This site asks a binder to cover greasy side chains that sit beside charged ones. On the N-terminal domain of the probable glutathione S-transferase MSR-1 from Nicotiana plumbaginifolia, one helix presents methionine, isoleucine, alanine and leucine alongside two arginines, next to a serine-rich loop.

Target sequence: NNVVLLDFSGSSFGMRLRIALALKGIKYEAKEENLSDKSPLLLEMNPVHKKIPILIHNGKPICESLNILEYIDEVWHEKC

The starting design is an 85-residue helical minibinder: GPSADDVIRLAQTLRDKAKVMIEKYKNDYSKKALVDDAYHEEYDLERIISTLKNGHVPSANLAAFSRVLQDVAAKSPVFQFIRNQ

Here is the predicted structure of the unmutated complex.
């Protein structure tokens, strides 16, 4: 089970996602993005909007902060 | 690693600062986006505090909470704004 979060560490939306993951006890790799020099991974995982945050779960990207929050709640609803 | 009390105290400090900022600027439309962010951060900080006080958090999660809180305190636009006032 592989979880990667593409995000900016000072982002208000990113804070909500990192808190949600921590509350669920989910181990994840945080990858810091520079929006002035977007990484190849960001461009691959969100080619349409080219925006963060992105949660990559087992290689599948979930984009948009509210979608990501719902996904975390659905996939790990019993973890607390 | 950090203790639950240390993490709770940091979260409470940040939550209280966010509450003060919200109360001061909630009617200032030039700060609406920042105040909206502060409401979200205040809510999330309350969730951390409640979760930790209920004693249901593995020690590995305490380090994760501490890292998130330290990043927020240092880098969040809300807390950078508060610090510069």
């Amino acid at each position: 089970n592989n979880v990667v979060l593409l995000d900016f560490s000072g982002s208000s939306f990113g804070m909500r996602l990192r808190i949600a993951l921590a509350l669920k006890g989910i181990k994840y790799e945080a990858k810091e993005e520079n929006l002035s020099d977007k990484s190849p991974l960001l461009l691959e995982m969100n080619p349409v909007h080219k925006k963060i945050p992105i949660l990559i779960h087992n290689g599948k990207p979930i984009c948009e902060s509210l979608n990501i929050l719902e996904y975390i709640d659905e996939v790990w609803h019993e973890k607390c | 690693g950090p203790s639950a009390d240390d993490v709770i105290r940091l979260a409470q400090t940040l939550r209280d600062k966010a509450k003060v900022m919200i109360e001061k600027y909630k009617n200032d439309y030039s700060k609406k986006a920042l105040v909206d962010d502060a409401y979200h951060e205040e809510y999330d900080l309350e969730r951390i505090i409640s979760t930790l006080k209920n004693g249901h958090v593995p020690s590995a999660n305490l380090a994760a909470f501490s890292r998130v809180l330290q990043d927020v305190a240092a880098k969040s636009p809300v807390f950078q704004f508060i610090r510069n006032q």

All structures and binding outcomes here are computed predictions, not measurements. Each step modifies the best design so far, and changes carry forward only where stated.

## Step 1: V72L

Val72, on binder helix 3, rests against target Met15. V72L is expected to leave binding about as it is. Leucine still meets Met15, suggesting that the extra carbon adds little. Elsewhere, binder Asp44 loses its salt bridge to target Arg16.

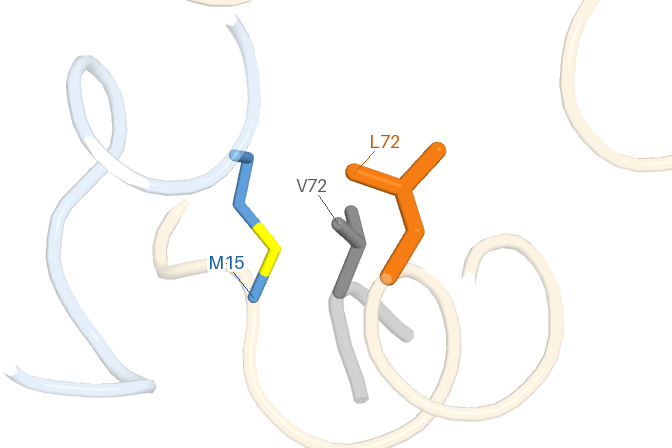
V72L beside target Met15, with the old side chain gray, the new one orange and the target blue. In every panel, a dashed line is a polar contact in that particular model; the text counts only contacts that most of the models share.

## Step 2: H40N

His40, on binder helix 2, lies against target Arg16. For H40N, the prediction is that binding holds. The smaller asparagine only grazes Arg16, so that contact probably contributes little.

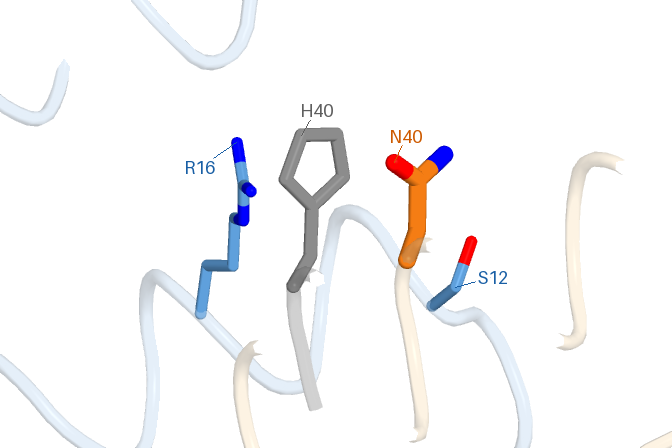
H40N with target Ser12 and Arg16.

## Step 3: L45Y, R47M, H56R

On binder helix 2, Leu45 touches target Met15 and Arg47 touches target Leu23; His56, in a binder loop, has no steady partner. In the L45Y, R47M, H56R variant, the binder's predicted hold is weaker. No reliable bound arrangement emerges. Tyrosine may crowd Met15, but the three effects cannot be separated.

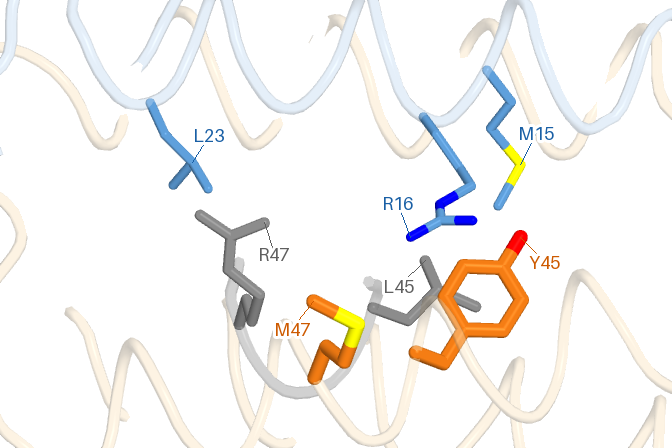
L45Y and R47M with target Met15, Arg16 and Leu23.

## Step 4: I48L

Ile48, on binder helix 2, meets target Ile19. Modelled binding with I48L improves greatly, and the change carries forward. Leucine has the same partner, so the contacts alone do not explain the gain. Moving the side chain's branch away from the backbone may suit the helix and ease the fit against Ile19.

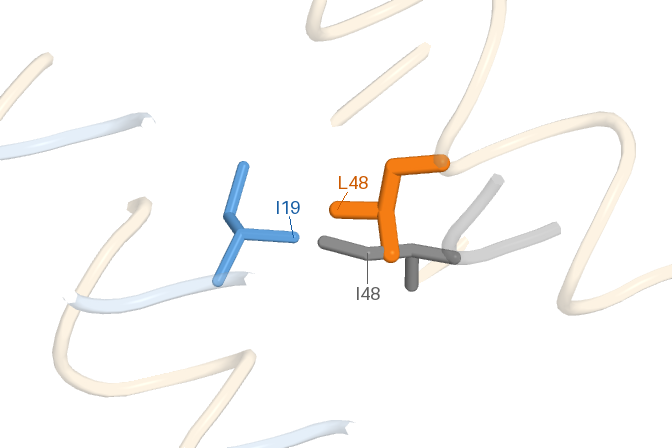
I48L with target Ile19.

## Step 5: N61H, F65N, V72I

On binder helix 3, Asn61 hydrogen-bonds to the backbone of target Ala22, Phe65 covers target Ile19, Ala22 and Leu23, and Val72 touches target Met15. With N61H, F65N and V72I, predicted binding is on par with the best design so far.

His61 bonds to the backbone of target Leu23 and touches Gly25, Asn65 keeps only Leu23, and Ile72 reaches target Gly10 as well as Met15. Binder Leu48 and Val57 also gain contact with Leu23. These additions may offset the lost ring.

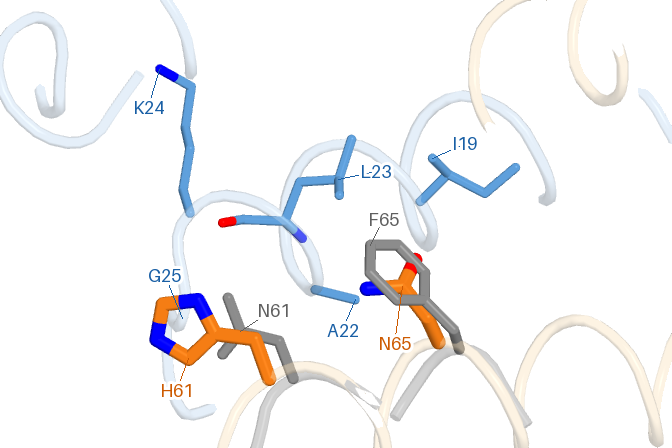
N61H and F65N with target Ile19, Ala22, Leu23 and Gly25.

## Step 6: P77E

Pro77, on binder helix 4, brushes target Phe8 and Gly10. The complex bearing P77E is predicted to be looser. Glutamate only grazes Gly10, while binder Phe65 loses target Ile19 and binder Asp71 loses target Ser9. The cost may come from a shift in how this particular design sits.

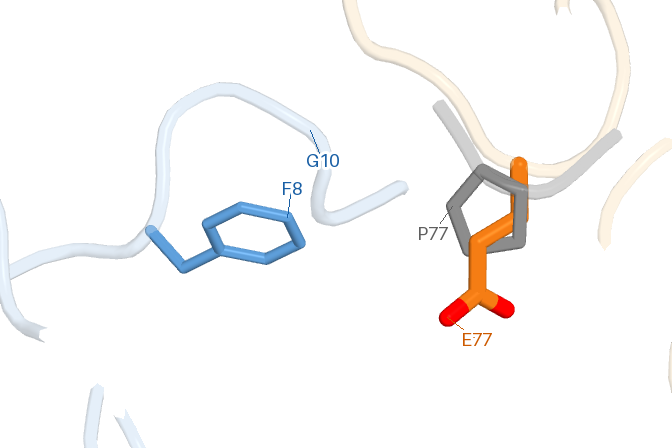
P77E with target Phe8 and Gly10.

## Step 7: F65L

Binder Phe65 spans target Ile19, Ala22 and Leu23. F65L is expected to improve binding, and it carries forward. Leucine keeps those partners, and binder Leu48 and Thr51 now reach Leu23, although Asn61 gives up its bond to Ala22. A smaller hydrophobic side chain plausibly lets its neighbours settle around Leu23.

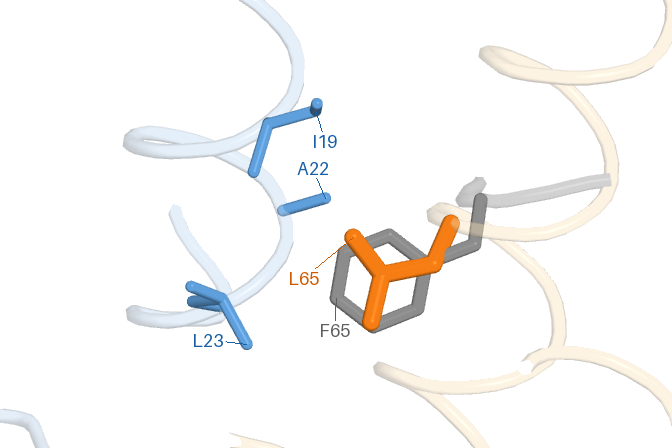
F65L with target Ile19, Ala22 and Leu23.

## Step 8: H40L

Binder His40 now leans on target Phe13. For H40L, the computed result is essentially unchanged binding. Leucine touches target Ser12 and Phe13, while binder Pro77 loses target Phe8. A greasier side chain here seems to bring no net benefit.

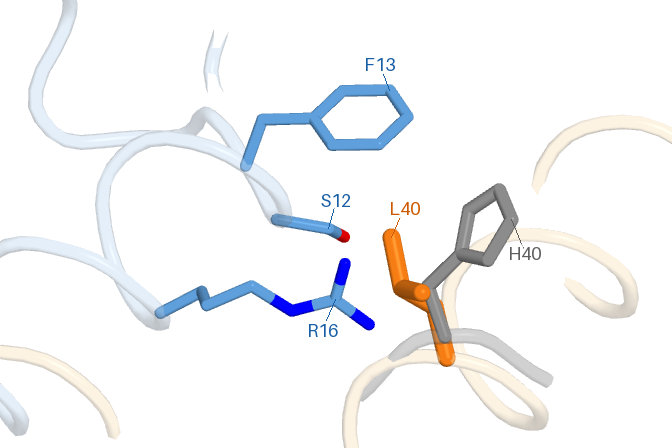
H40L with target Ser12, Phe13 and Arg16.

## Step 9: D44N, L65Y, V68L

Binder Asp44 forms a salt bridge with target Arg16, Leu65 covers target Ile19, Ala22 and Leu23, and Val68, on helix 3, touches target Arg18. In the D44N, L65Y, V68L variant, the binder's modelled hold is far weaker. It cannot be placed on the target with confidence. Asparagine removes the charge facing Arg16, and tyrosine brings bulk and a hydroxyl to a nonpolar patch. Either could hurt, as could V68L.

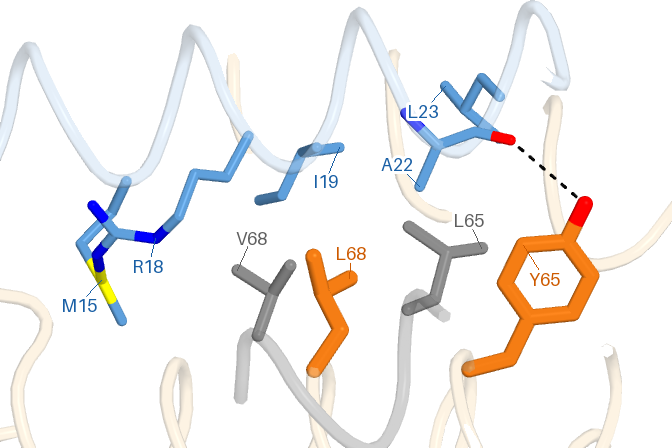
L65Y and V68L with target Arg18, Ile19, Ala22 and Leu23.

## Step 10: A64E

Ala64, on binder helix 3, sits against target Ala22. Predicted binding with A64E holds. Glutamate keeps that contact and hydrogen-bonds to target Tyr28, while binder Asn61 regains its bond to the Ala22 backbone. The cost of taking glutamate partly out of water may cancel these gains.

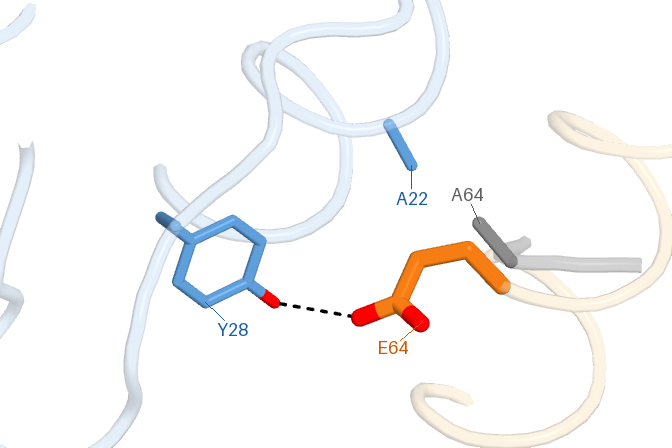
A64E with target Ala22 and Tyr28.

## Step 11: H40F

Binder His40 contacts the ring of target Phe13. H40F gives computed binding level with the best design so far. Phenylalanine meets the same ring, apparently with no advantage over histidine.

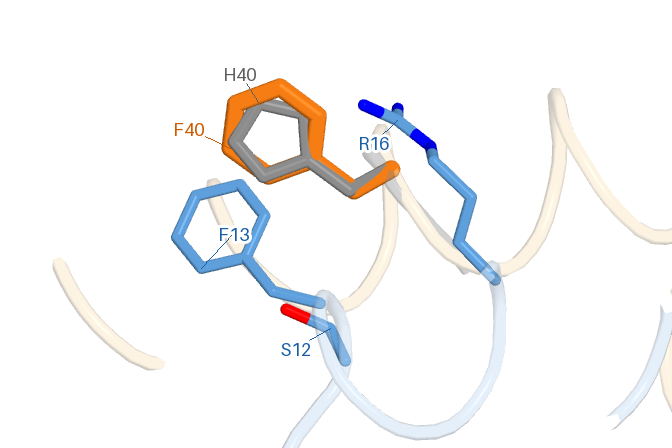
H40F with target Ser12, Phe13 and Arg16.

## Step 12: N61A

In the best design so far, binder Asn61 hydrogen-bonds to the backbone of target Leu23. The complex bearing N61A is predicted to be about as tight. Alanine cannot make that bond and only skims target Ala22, suggesting that the bond is worth little more than one to water.

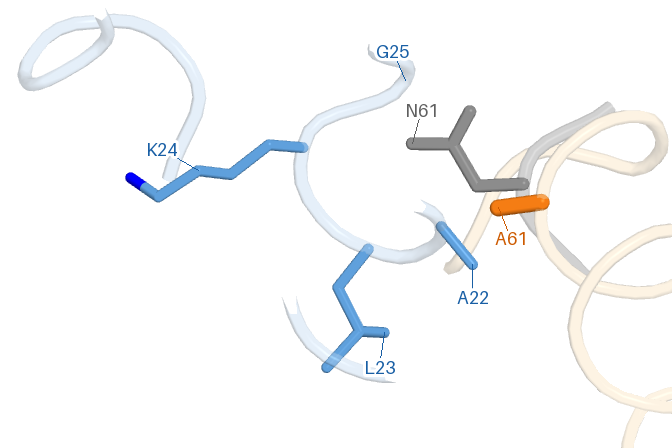
N61A with target Ala22, Leu23, Lys24 and Gly25.

## Step 13: L48M, V68I, P77E

Binder Leu48 touches target Ile19 and Leu23, Val68 touches target Arg18, and Pro77 touches target Phe8. Together, L48M, V68I and P77E are expected to improve binding, and all three carry forward.

Met48 keeps only Ile19, while Ile68 meets both Arg18 and Ile19. Glu77 lies against target Phe8 and Gly10, with a backbone-to-backbone hydrogen bond to Gly10. Binder Lys75 gains contact with target Ser9, and binder Ala64 loses target Ala22. Fuller cover of Ile19 and a closer fit to the loop may both help, but no single change can take the credit. P77E alone is unfavorable in step 6, so its effect may depend on its surroundings or be outweighed here.

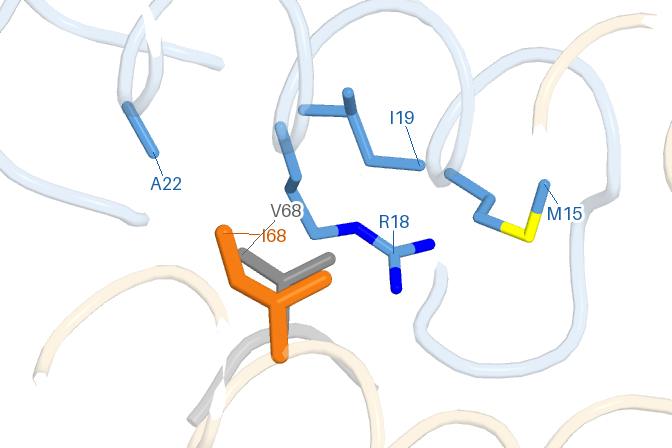
V68I with target Met15, Arg18, Ile19 and Ala22.

## Step 14: E77I

Binder Glu77 rests on target Phe8 and Gly10 and bonds to the Gly10 backbone. For E77I, the prediction is little change in binding. Isoleucine preserves these contacts, including the backbone bond, so the glutamate's charge appears dispensable.

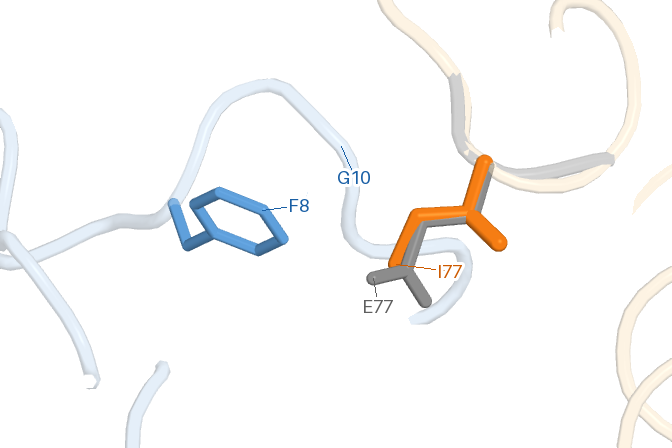
E77I with target Phe8 and Gly10.

## Step 15: H40Y, D44K, M48E

Along binder helix 2, His40 touches target Phe13, Asp44 pairs with target Arg16, and Met48 meets target Ile19. In the H40Y, D44K, M48E variant, the binder's predicted hold is much weaker. The model finds no dependable placement. Lysine would face a like charge at Arg16, and glutamate would press a charge against nonpolar Ile19. Both are plausible causes, though neither is tested alone.

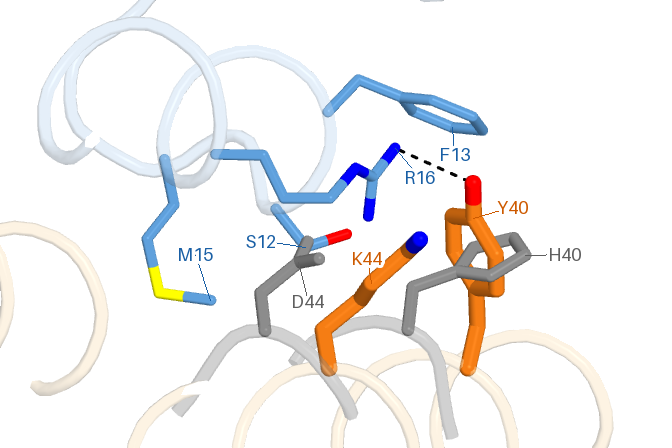
H40Y and D44K with target Ser12, Phe13, Met15 and Arg16.

## Step 16: I68W, K75Y, E77V

Binder Ile68 contacts target Arg18 and Ile19, Lys75 on helix 3 touches target Ser9, and Glu77 lies along target Phe8 and Gly10. Computed binding with I68W, K75Y and E77V worsens sharply. The bound structure is too uncertain to assign contacts. Since position 77 tolerates isoleucine, crowding by the new aromatic rings seems a likelier cause than valine.

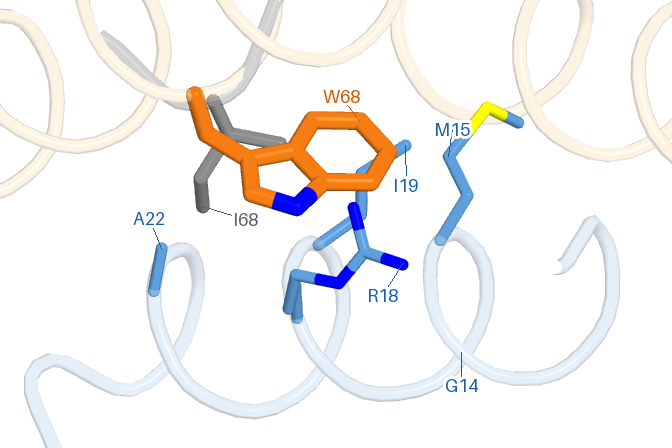
I68W, laid onto the earlier design's pose, with target Met15, Arg18, Ile19 and Ala22.

## What the target wants

The best design overall comes from step 13. It differs from the start by I48M, F65L, V68I and P77E and is predicted to bind far better.

Final sequence: GPSADDVIRLAQTLRDKAKVMIEKYKNDYSKKALVDDAYHEEYDLERMISTLKNGHVPSANLAALSRILQDVAAKSEVFQFIRNQ

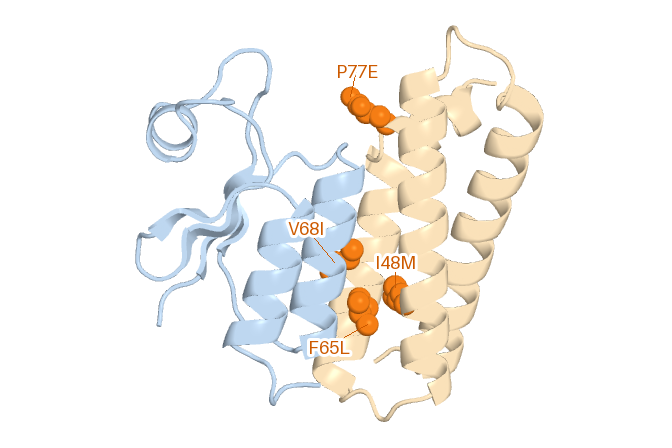
The final complex, with the target pale blue, the binder pale orange and side chains that differ from the start as orange spheres.

The predictions favor medium-sized nonpolar side chains over target Ile19, Ala22 and Leu23. Leucine at binder positions 48 and 65 has the clearest support; Met48 and Ile68 are supported only together with Glu77. Binder Leu45 and Val72 cover target Met15, and Asp44 supplies a negative partner for target Arg16, although its value is never isolated.

Binder position 77 meets the target loop through its backbone and, in the final setting, accepts glutamate or isoleucine. Positions 40, 61 and 64 tolerate the single changes tried without predicted gain. The combinations that fare worse suggest avoiding large aromatics at binder positions 45, 65, 68 and 75, a charge at 48, and removal or reversal of the negative charge at 44.